The binder covers a patch of strands and adjoining loops on an HK97 gp10 family phage protein from Actinomycetes, a surface that mixes basic, aromatic and small residues. The binder is an antibody Fv, and its VH and VL chains are each numbered sequentially. All structures and binding outcomes here are computational estimates, and none has been measured.

Target sequence: MPTYETLPRFAADLDRLTLEQRRKFRQTVAAFVEDLRAGGRFRAGLRVKRVQRATGIYELTWSMGTGPAGRATWQYGPARRPDTPHVIWRRIGTHDILTGP

Starting design: VH: QVQLVQSGAEVKKPGASVKVSCKASGYTIADYDMNWMRQAPGQGLEWMGWIDPQQDEITYADKFQGRVTFTLDTSISTAYMELSRLRSDDTAVYYCARPLRPGPLQLAYWGQGTLVTVSS VL: DVVMTQSPLSLPVTLGQPASISCRSSQSVLMDSGLSYLHWYLQKPGQSPQLLIYLASYRASGVPDRFSGSGSGTDFTLKISRVEAEDVGVYYCMQVHQLPFTFGQGTKLEIK

The two are predicted to dock like this:
């Protein structure tokens, strides 16, 4: 099963979200983890993409219901279990996090 | 068992093009980025770029811009690197390589290399 | 481009003795996560490169524990605690932090 950790800035970003926005992120993460466990071929709806100016950093995108789409940035980290992906969550918010992903 | 098998050695004249193939087995070629490197005789390694089918993305190192093309034929599990307008300093062994898993480009699987000799 | 500078370029070592190889980058390869995007490869004579160490200090699967990597940001070291005959070849550091990705010049390890 994939493992994960978060940067301090991710925790701070999370604190700025509403409870509903956090709930929608948790749903999105469930889909992300399912696809990551199955080999990292992410479904189109997650819109997983490389961050162009920040090598090794990826984004994913989801609907927050109203307002701008949610976005999170992440990277792969060193494996904590043999042959198992490890994810480091970097930022969460909207498009504005891409100025400092 | 992941394996990358490259096409055989080539001898070319300056101004020609070369197309090196890299046939993958033991995995689905569309699931991982394919990287190309080269190594001139007695020299170090040089990263040429990648093709990433998951992101529908191709990146070329600036040094090769306009001269290199990466393609992928998933029906025969083969990646290609084509280098045009060859010069004598393009003489090198060319490698394809795949990362161990999606991540920070830890290239664990390498082809055996293809010597391309460009001589006038 | 990020320039990777290895030292020494030639490293003769007596069997069973330790070896140490330095790699320095012209720019930091440290991510905000605390990880350095730096890998080490060994190219044995007549072979393709093989991954030894990834992210500065993590051994790739199947790599003996006599190999270790250390360093962060700009200065990195690969150590072999006891050199064996099979360790002969050229060692390369590679940064994967900034495009284009770049290798060091190589360090040729030989048994004297």
């Amino acid at each position: 099963m994939p493992t994960y950790e978060t940067l301090p800035r991710f925790a701070a970003d999370l604190d700025r979200l509403t409870l509903e926005q956090r709930r929608k992120f948790r749903q999105t993460v469930a889909a992300f983890v399912e696809d990551l466990r199955a080999g990292g071929r992410f479904r189109a709806g997650l819109r997983v993409k490389r961050v162009q100016r920040a090598t090794g950093i990826y984004e994913l995108t989801w609907s927050m219901g109203t307002g701008p789409a949610g976005r999170a940035t992440w990277q792969y980290g060193p494996a904590r279990r043999p042959d198992t992906p490890h994810v480091i969550w970097r930022r969460i918010g909207t498009h504005d996090i891409l100025t400092g992903p | 068992q992941v394996q990358l098998v490259q096409s055989g050695a080539e001898v070319k004249k300056p101004g020609a093009s070369v197309k090196v193939s890299c046939k993958a087995s033991g995995y689905t070629i569309a699931d991982y980025d394919m990287n190309w490197m080269r190594q001139a005789p007695g020299q170090g390694l040089e990263w040429m770029g990648w093709i990433d089918p998951q992101q529908d993305e191709i990146t070329y190192a600036d040094k090769f811009q306009g001269r290199v093309t990466f393609t992928l034929d998933t029906s025969i599990s083969t990646a290609y690197m084509e280098l045009s307008r060859l010069r004598s300093d393009d003489t090198a062994v060319y490698y394809c390589a795949r990362p161990l898993r999606p991540g920070p480009l830890q290239l664990a699987y390498w082809g055996q290399g293809t010597l391309v000799t460009v001589s006038s | 481009d990020v320039v990777m500078t290895q030292s020494p370029l030639s490293l003769p070592v007596t069997l069973g003795q330790p070896a140490s190889i330095s790699c320095r980058s012209s720019q930091s390869v440290l991510m905000d996560s605390g990880l350095s995007y730096l890998h080490w490869y060994l190219q044995k004579p007549g072979q393709s490169p093989q991954l030894l160490i990834y992210l500065a200090s993590y051994r790739a699967s199947g790599v003996p524990d006599r190999f270790s990597g250390s360093g962060s940001g700009t200065d990195f070291t690969l150590k072999i605690s006891r050199v064996e005959a099979e360790d002969v070849g050229v060692y390369y550091c590679m940064q994967v932090h900034q495009l284009p990705f770049t290798f060091g010049q190589g360090t040729k390890l030989e048994i004297k």

Q: What happens when the starting design takes the swap VH aspartate 52 to leucine, in CDR-H2?

A: Predicted affinity decreases, so the starting design remains the running best. Asp52 forms a salt bridge with target Arg50, whereas leucine can only rest against it. Nearby VH Gln55 also loses its hydrogen bonds to the target backbone, suggesting that nonpolar contact is a poor substitute for this polar network.

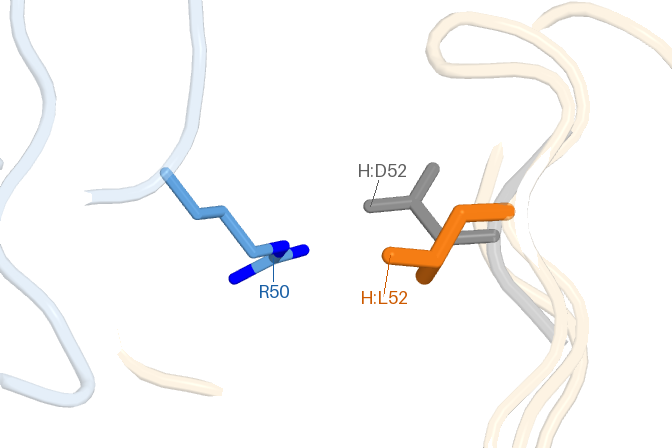
VH aspartate 52 to leucine beside target Arg50, with the old side chain gray, the new one orange and the target blue. These views use one predicted model apiece and draw its polar contacts as dashes; the text follows the consensus of the predictions, so the two can differ.

Q: How does a variant fare with VH arginine 101 to phenylalanine and VH glycine 103 to leucine, both in CDR-H3?

A: Predicted affinity increases, and both swaps are carried forward. The old residues only graze the target. Phe101 nestles among target Leu36, Gly39, Gly40, Tyr76 and Pro85, while Leu103 also meets Tyr76. Burying more nonpolar surface probably helps, though neither swap can be credited alone.

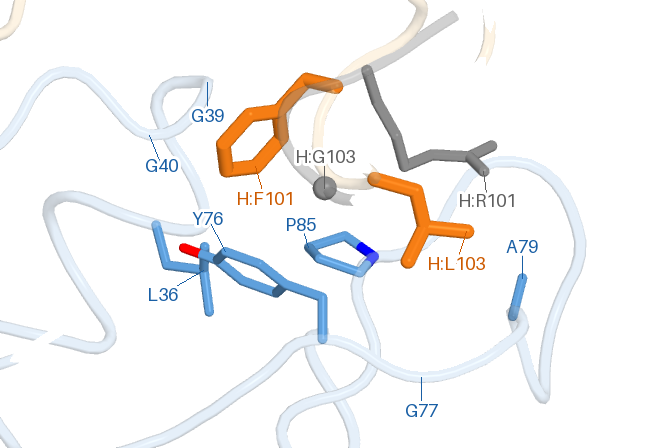
VH arginine 101 to phenylalanine and glycine 103 to leucine, with target Leu36, Gly39, Gly40, Tyr76 and Pro85.

Q: What follows from VL tyrosine 54 to arginine, in the framework, with VL tyrosine 58 to phenylalanine, in CDR-L2?

A: Predicted affinity decreases sharply, and the running best stands. Both tyrosines lie against target Pro78. Phe58 keeps that contact, but Arg54 finds no steady partner. Aromatic rings suit a proline's face, so losing one may be costly, although the missing hydroxyl at position 58 could also matter.

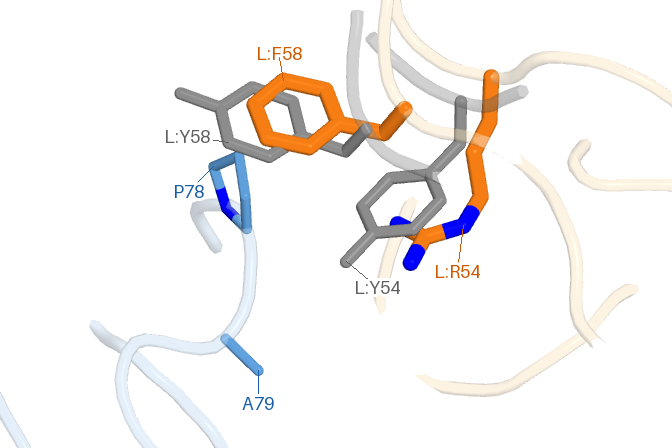
VL tyrosine 54 to arginine and tyrosine 58 to phenylalanine, with target Pro78 and Ala79.

Q: What about VH phenylalanine 101 to isoleucine together with VH leucine 103 to glutamine?

A: This pair decreases predicted affinity and is dropped. Ile101 retains only target Tyr76 from the patch that phenylalanine covers, and Gln103 sits against target Tyr58 instead of Tyr76. Reduced nonpolar coverage is a plausible cause.

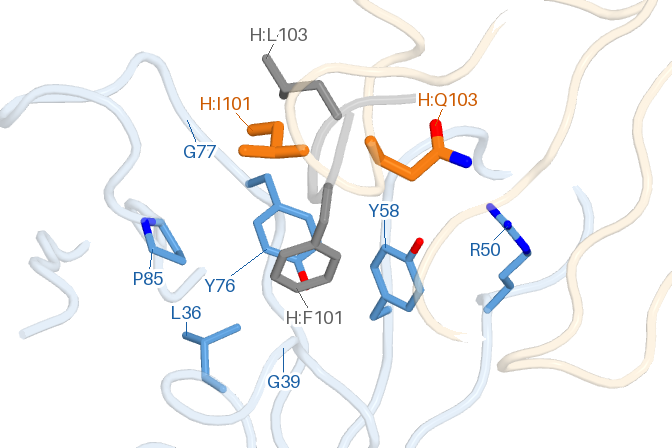
VH phenylalanine 101 to isoleucine and leucine 103 to glutamine, with target Leu36, Tyr58, Tyr76 and Pro85.

Q: What is the effect of VH leucine 103 to tyrosine plus VL leucine 99 to arginine, in CDR-L3?

A: Predicted affinity decreases, so neither is kept. Tyr103 trades target Tyr76 for Thr55, Gly56 and Tyr58, and VL Phe101 loses its contact with Thr55. VL Leu99 only brushes Thr55, but arginine there brings a positive charge near target Arg50. Repulsion, altered packing or both may be responsible.

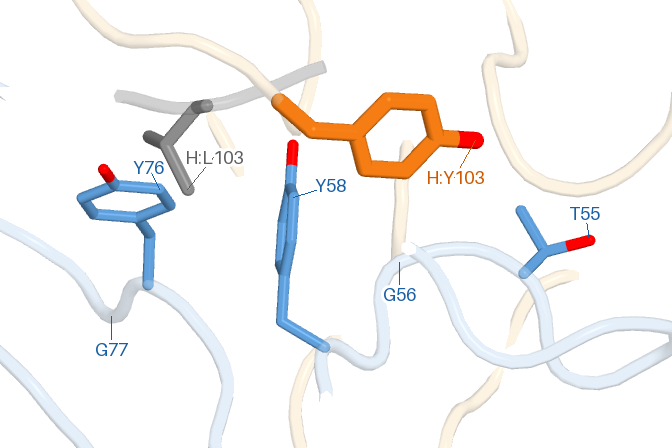
VH leucine 103 to tyrosine, with target Thr55, Gly56, Tyr58 and Tyr76.

Q: How does the running best respond to VH tryptophan 50 to glutamine, in CDR-H2, and VH phenylalanine 101 to glutamine?

A: Its predicted affinity decreases, and the variant is set aside. Trp50 leans on target Arg50, which Gln50 hardly reaches, though VH Asp33 gains a salt bridge to that arginine. Gln101 gives up the phenylalanine's broad packing and merely skims target Thr84 and Pro85. The lost packing apparently outweighs the new charge pair.

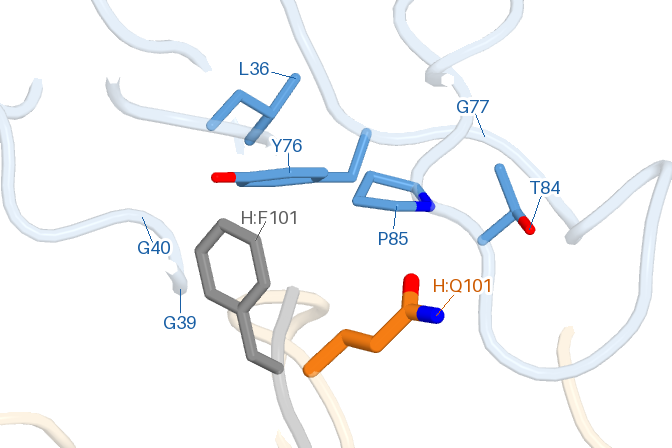
VH phenylalanine 101 to glutamine, with target Leu36, Tyr76, Thr84 and Pro85.

Q: What comes of VH glutamine 55 to phenylalanine and VH glutamate 57 to tryptophan, both in CDR-H2?

A: The result is a decrease in predicted affinity, leaving the running best unchanged. Gln55 hydrogen bonds to the backbone of target Val48 and Arg50, and Glu57 forms a salt bridge with Arg50. The rings replace these bonds with packing along the same stretch. Even with VH Asp33 pairing with Arg50, this region seems to prefer polar partners.

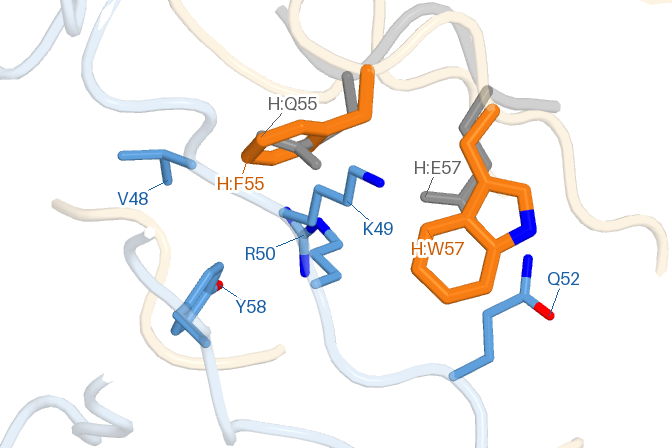
VH glutamine 55 to phenylalanine and glutamate 57 to tryptophan, with target Val48, Lys49, Arg50, Gln52 and Tyr58.

Q: What happens with VH tyrosine 32 to histidine, in CDR-H1, alongside VH tryptophan 50 to glutamine?

A: Predicted affinity increases, making this the running best. Neither residue at position 32 touches the target steadily, and Gln50 again has little contact with target Arg50. VH Asp33 takes over a salt bridge to Arg50 from VH Glu57, perhaps because removing the bulky ring makes room. The contacts do not settle which swap helps, but the result suggests that losing Phe101 is what hurts the earlier Gln50 variant.

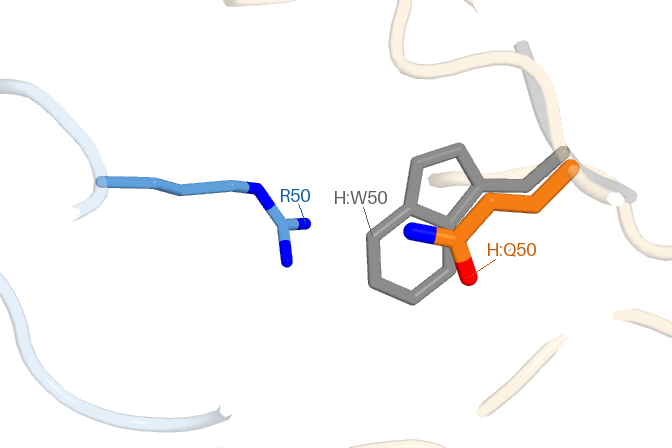
VH tryptophan 50 to glutamine, with target Arg50.

Q: What does VL tyrosine 58 to valine do on its own?

A: It causes a large decrease in predicted affinity, so tyrosine stays. Valine still touches target Pro78, while VH Phe101 loses target Leu36 and VL Ser33 loses target Ile88. A short, branched side chain may cover proline less well than a ring does, but the contacts only partly explain so large a drop.

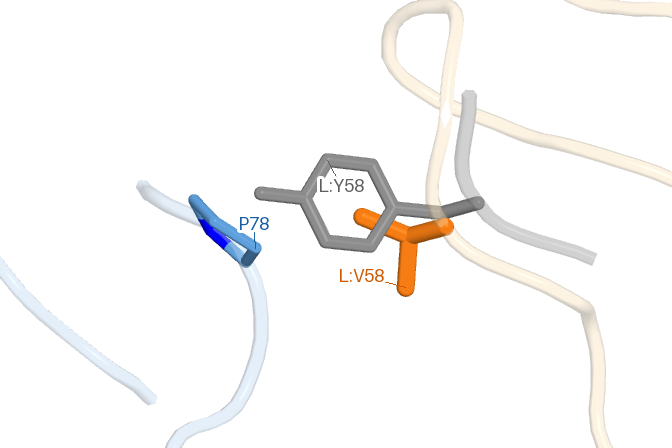
VL tyrosine 58 to valine, with target Pro78.

Q: How do VH aspartate 33 to asparagine, in CDR-H1, and VL phenylalanine 101 to leucine, in CDR-L3, fare together?

A: Predicted affinity decreases, and both are discarded. Neutral Asn33 loses the salt bridge to target Arg50, and the one from VH Asp52 goes too, although VH Glu57 regains its own. VL Leu101 no longer holds target Thr55 as phenylalanine does. Either the lost charge or the lost packing could account for the result.

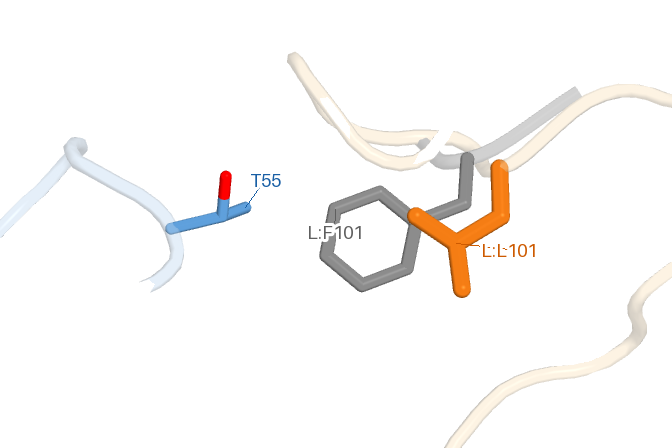
VL phenylalanine 101 to leucine, with target Thr55.

Q: What is the outcome of VH proline 104 to aspartate, in CDR-H3?

A: Predicted affinity increases, and the swap joins the running best. Pro104 rests on target Thr55, whereas Asp104 lies against Tyr76 and forms no salt bridge with the target. VH Leu103 leaves Tyr76 and now sits at target Tyr58, while VH Ala30 and His32 gain hydrogen bonds to target Arg41 and Gly39, respectively. Removing proline's backbone constraint may let the binder settle differently.

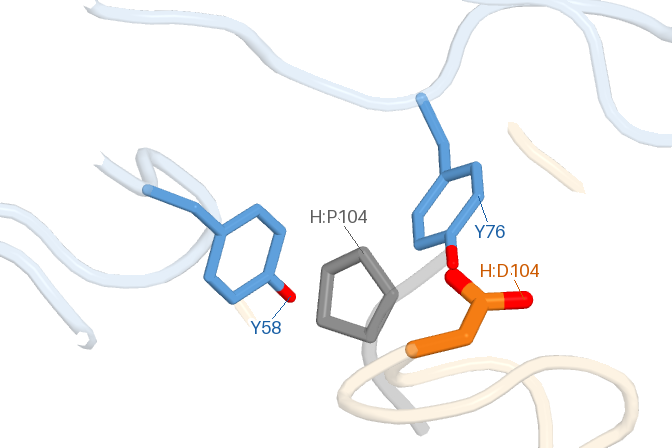
VH proline 104 to aspartate, with the old binder laid onto the new pose beside target Tyr58 and Tyr76.

Q: What about VH leucine 103 to aspartate with VL tyrosine 37 to glycine, in CDR-L1?

A: Predicted affinity decreases steeply, and neither swap is kept. The variant cannot be placed reliably on the target, so its contacts are unknown. In the running best, Leu103 lies against target Tyr58, and VL Tyr37 hydrogen bonds to target Gln75 and the Gly56 backbone. Losing either side chain could unsettle the interface.

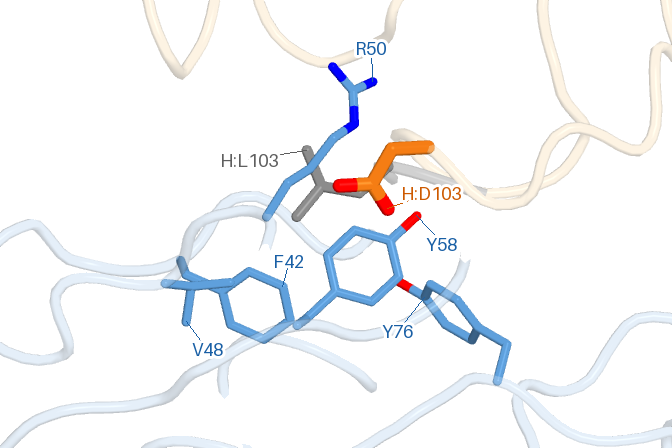
VH leucine 103 to aspartate, with target Phe42, Val48, Arg50, Tyr58 and Tyr76.

Q: And VH leucine 103 to glutamate alone?

A: The decrease in predicted affinity is again large, so leucine remains. Glu103 keeps the packing and backbone hydrogen bond with target Tyr58 and even adds a salt bridge to Arg50. However, CDR-H1 loses its recently gained contacts with target Gly39, Gly40 and Arg41. Those losses, and the likely cost of partly burying a charge, may exceed what the salt bridge returns.

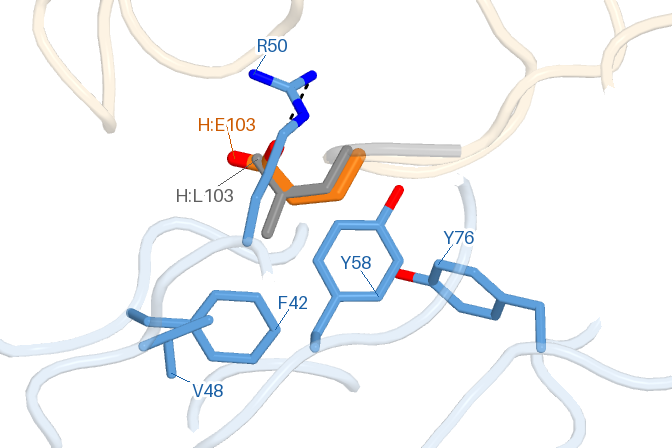
VH leucine 103 to glutamate, with target Phe42, Val48, Arg50, Tyr58 and Tyr76.

Q: How does VH leucine 103 to tryptophan compare with the running best?

A: Predicted affinity is about the same, and the swap is not adopted. Tryptophan preserves the contacts with target Tyr58 and also reaches Phe42, Val48 and Arg50. Meanwhile VH Asp33 loses its salt bridge and VH His32 its hydrogen bond, so gains and losses appear to cancel.

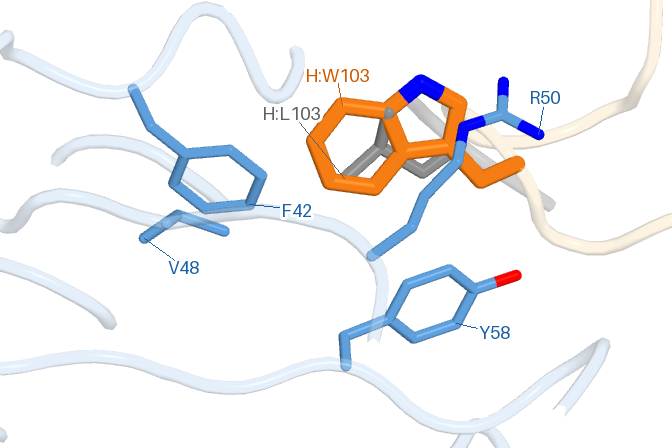
VH leucine 103 to tryptophan, with target Phe42, Val48, Arg50 and Tyr58.

Q: What results from VH proline 53 to glycine, in CDR-H2, and VL serine 61 to tyrosine, in CDR-L2?

A: Predicted affinity holds roughly steady, and the running best stays. Pro53 makes a backbone hydrogen bond to target Arg41, which Gly53 scarcely contacts. Tyr61 exchanges serine's hydrogen bond to target Asp83 for packing against Pro82 and Asp83, and VH Glu57 regains its salt bridge to target Arg50. These trades may offset one another.

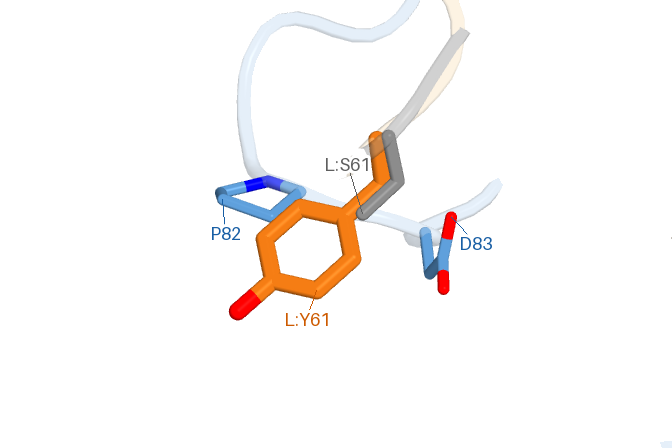
VL serine 61 to tyrosine, with target Pro82 and Asp83.

The best design overall carries VH tyrosine 32 to histidine, tryptophan 50 to glutamine, arginine 101 to phenylalanine, glycine 103 to leucine and proline 104 to aspartate, with VL unchanged. Its predicted affinity is far higher than that of the starting design, and its interface is modelled with confidence.

Final design: VH: QVQLVQSGAEVKKPGASVKVSCKASGYTIADHDMNWMRQAPGQGLEWMGQIDPQQDEITYADKFQGRVTFTLDTSISTAYMELSRLRSDDTAVYYCARPLFPLDLQLAYWGQGTLVTVSS VL: DVVMTQSPLSLPVTLGQPASISCRSSQSVLMDSGLSYLHWYLQKPGQSPQLLIYLASYRASGVPDRFSGSGSGTDFTLKISRVEAEDVGVYYCMQVHQLPFTFGQGTKLEIK

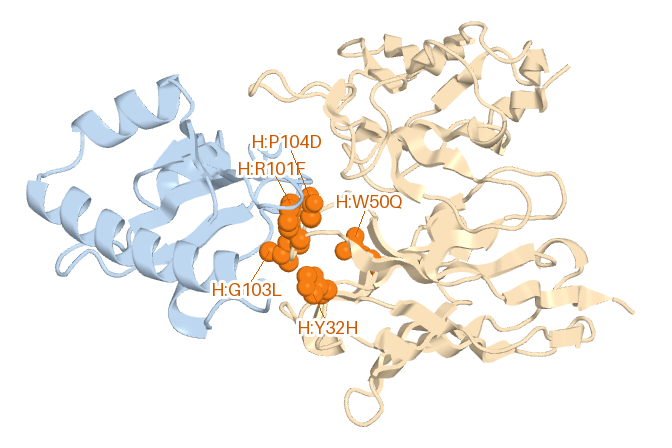
The whole final complex, with the target pale blue, the binder pale orange and side chains that differ from the start as orange spheres.

The predictions favor acidic partners for the target's arginines: VH Asp33 and Asp52 for Arg50, with VH Asp31 at Arg41 and VL Asp32 at Arg90 present but never varied. In CDR-H3 they favor phenylalanine at VH 101 against target Tyr76 and Pro85, leucine or tryptophan at VH 103 against target Tyr58, and aspartate over proline at VH 104. In VL they favor keeping Tyr58 on target Pro78. Support for VH Phe101, Asp33 and Gln55, and for VL Tyr37, Tyr54 and Phe101, is less direct because it comes from paired swaps.

The predictions argue against an acid at VH 103, a positive charge near target Arg50, hydrophobic replacements for the polar contacts of CDR-H2, and trimming the VL aromatics. An added contact counts for little in these models when it displaces others across the interface.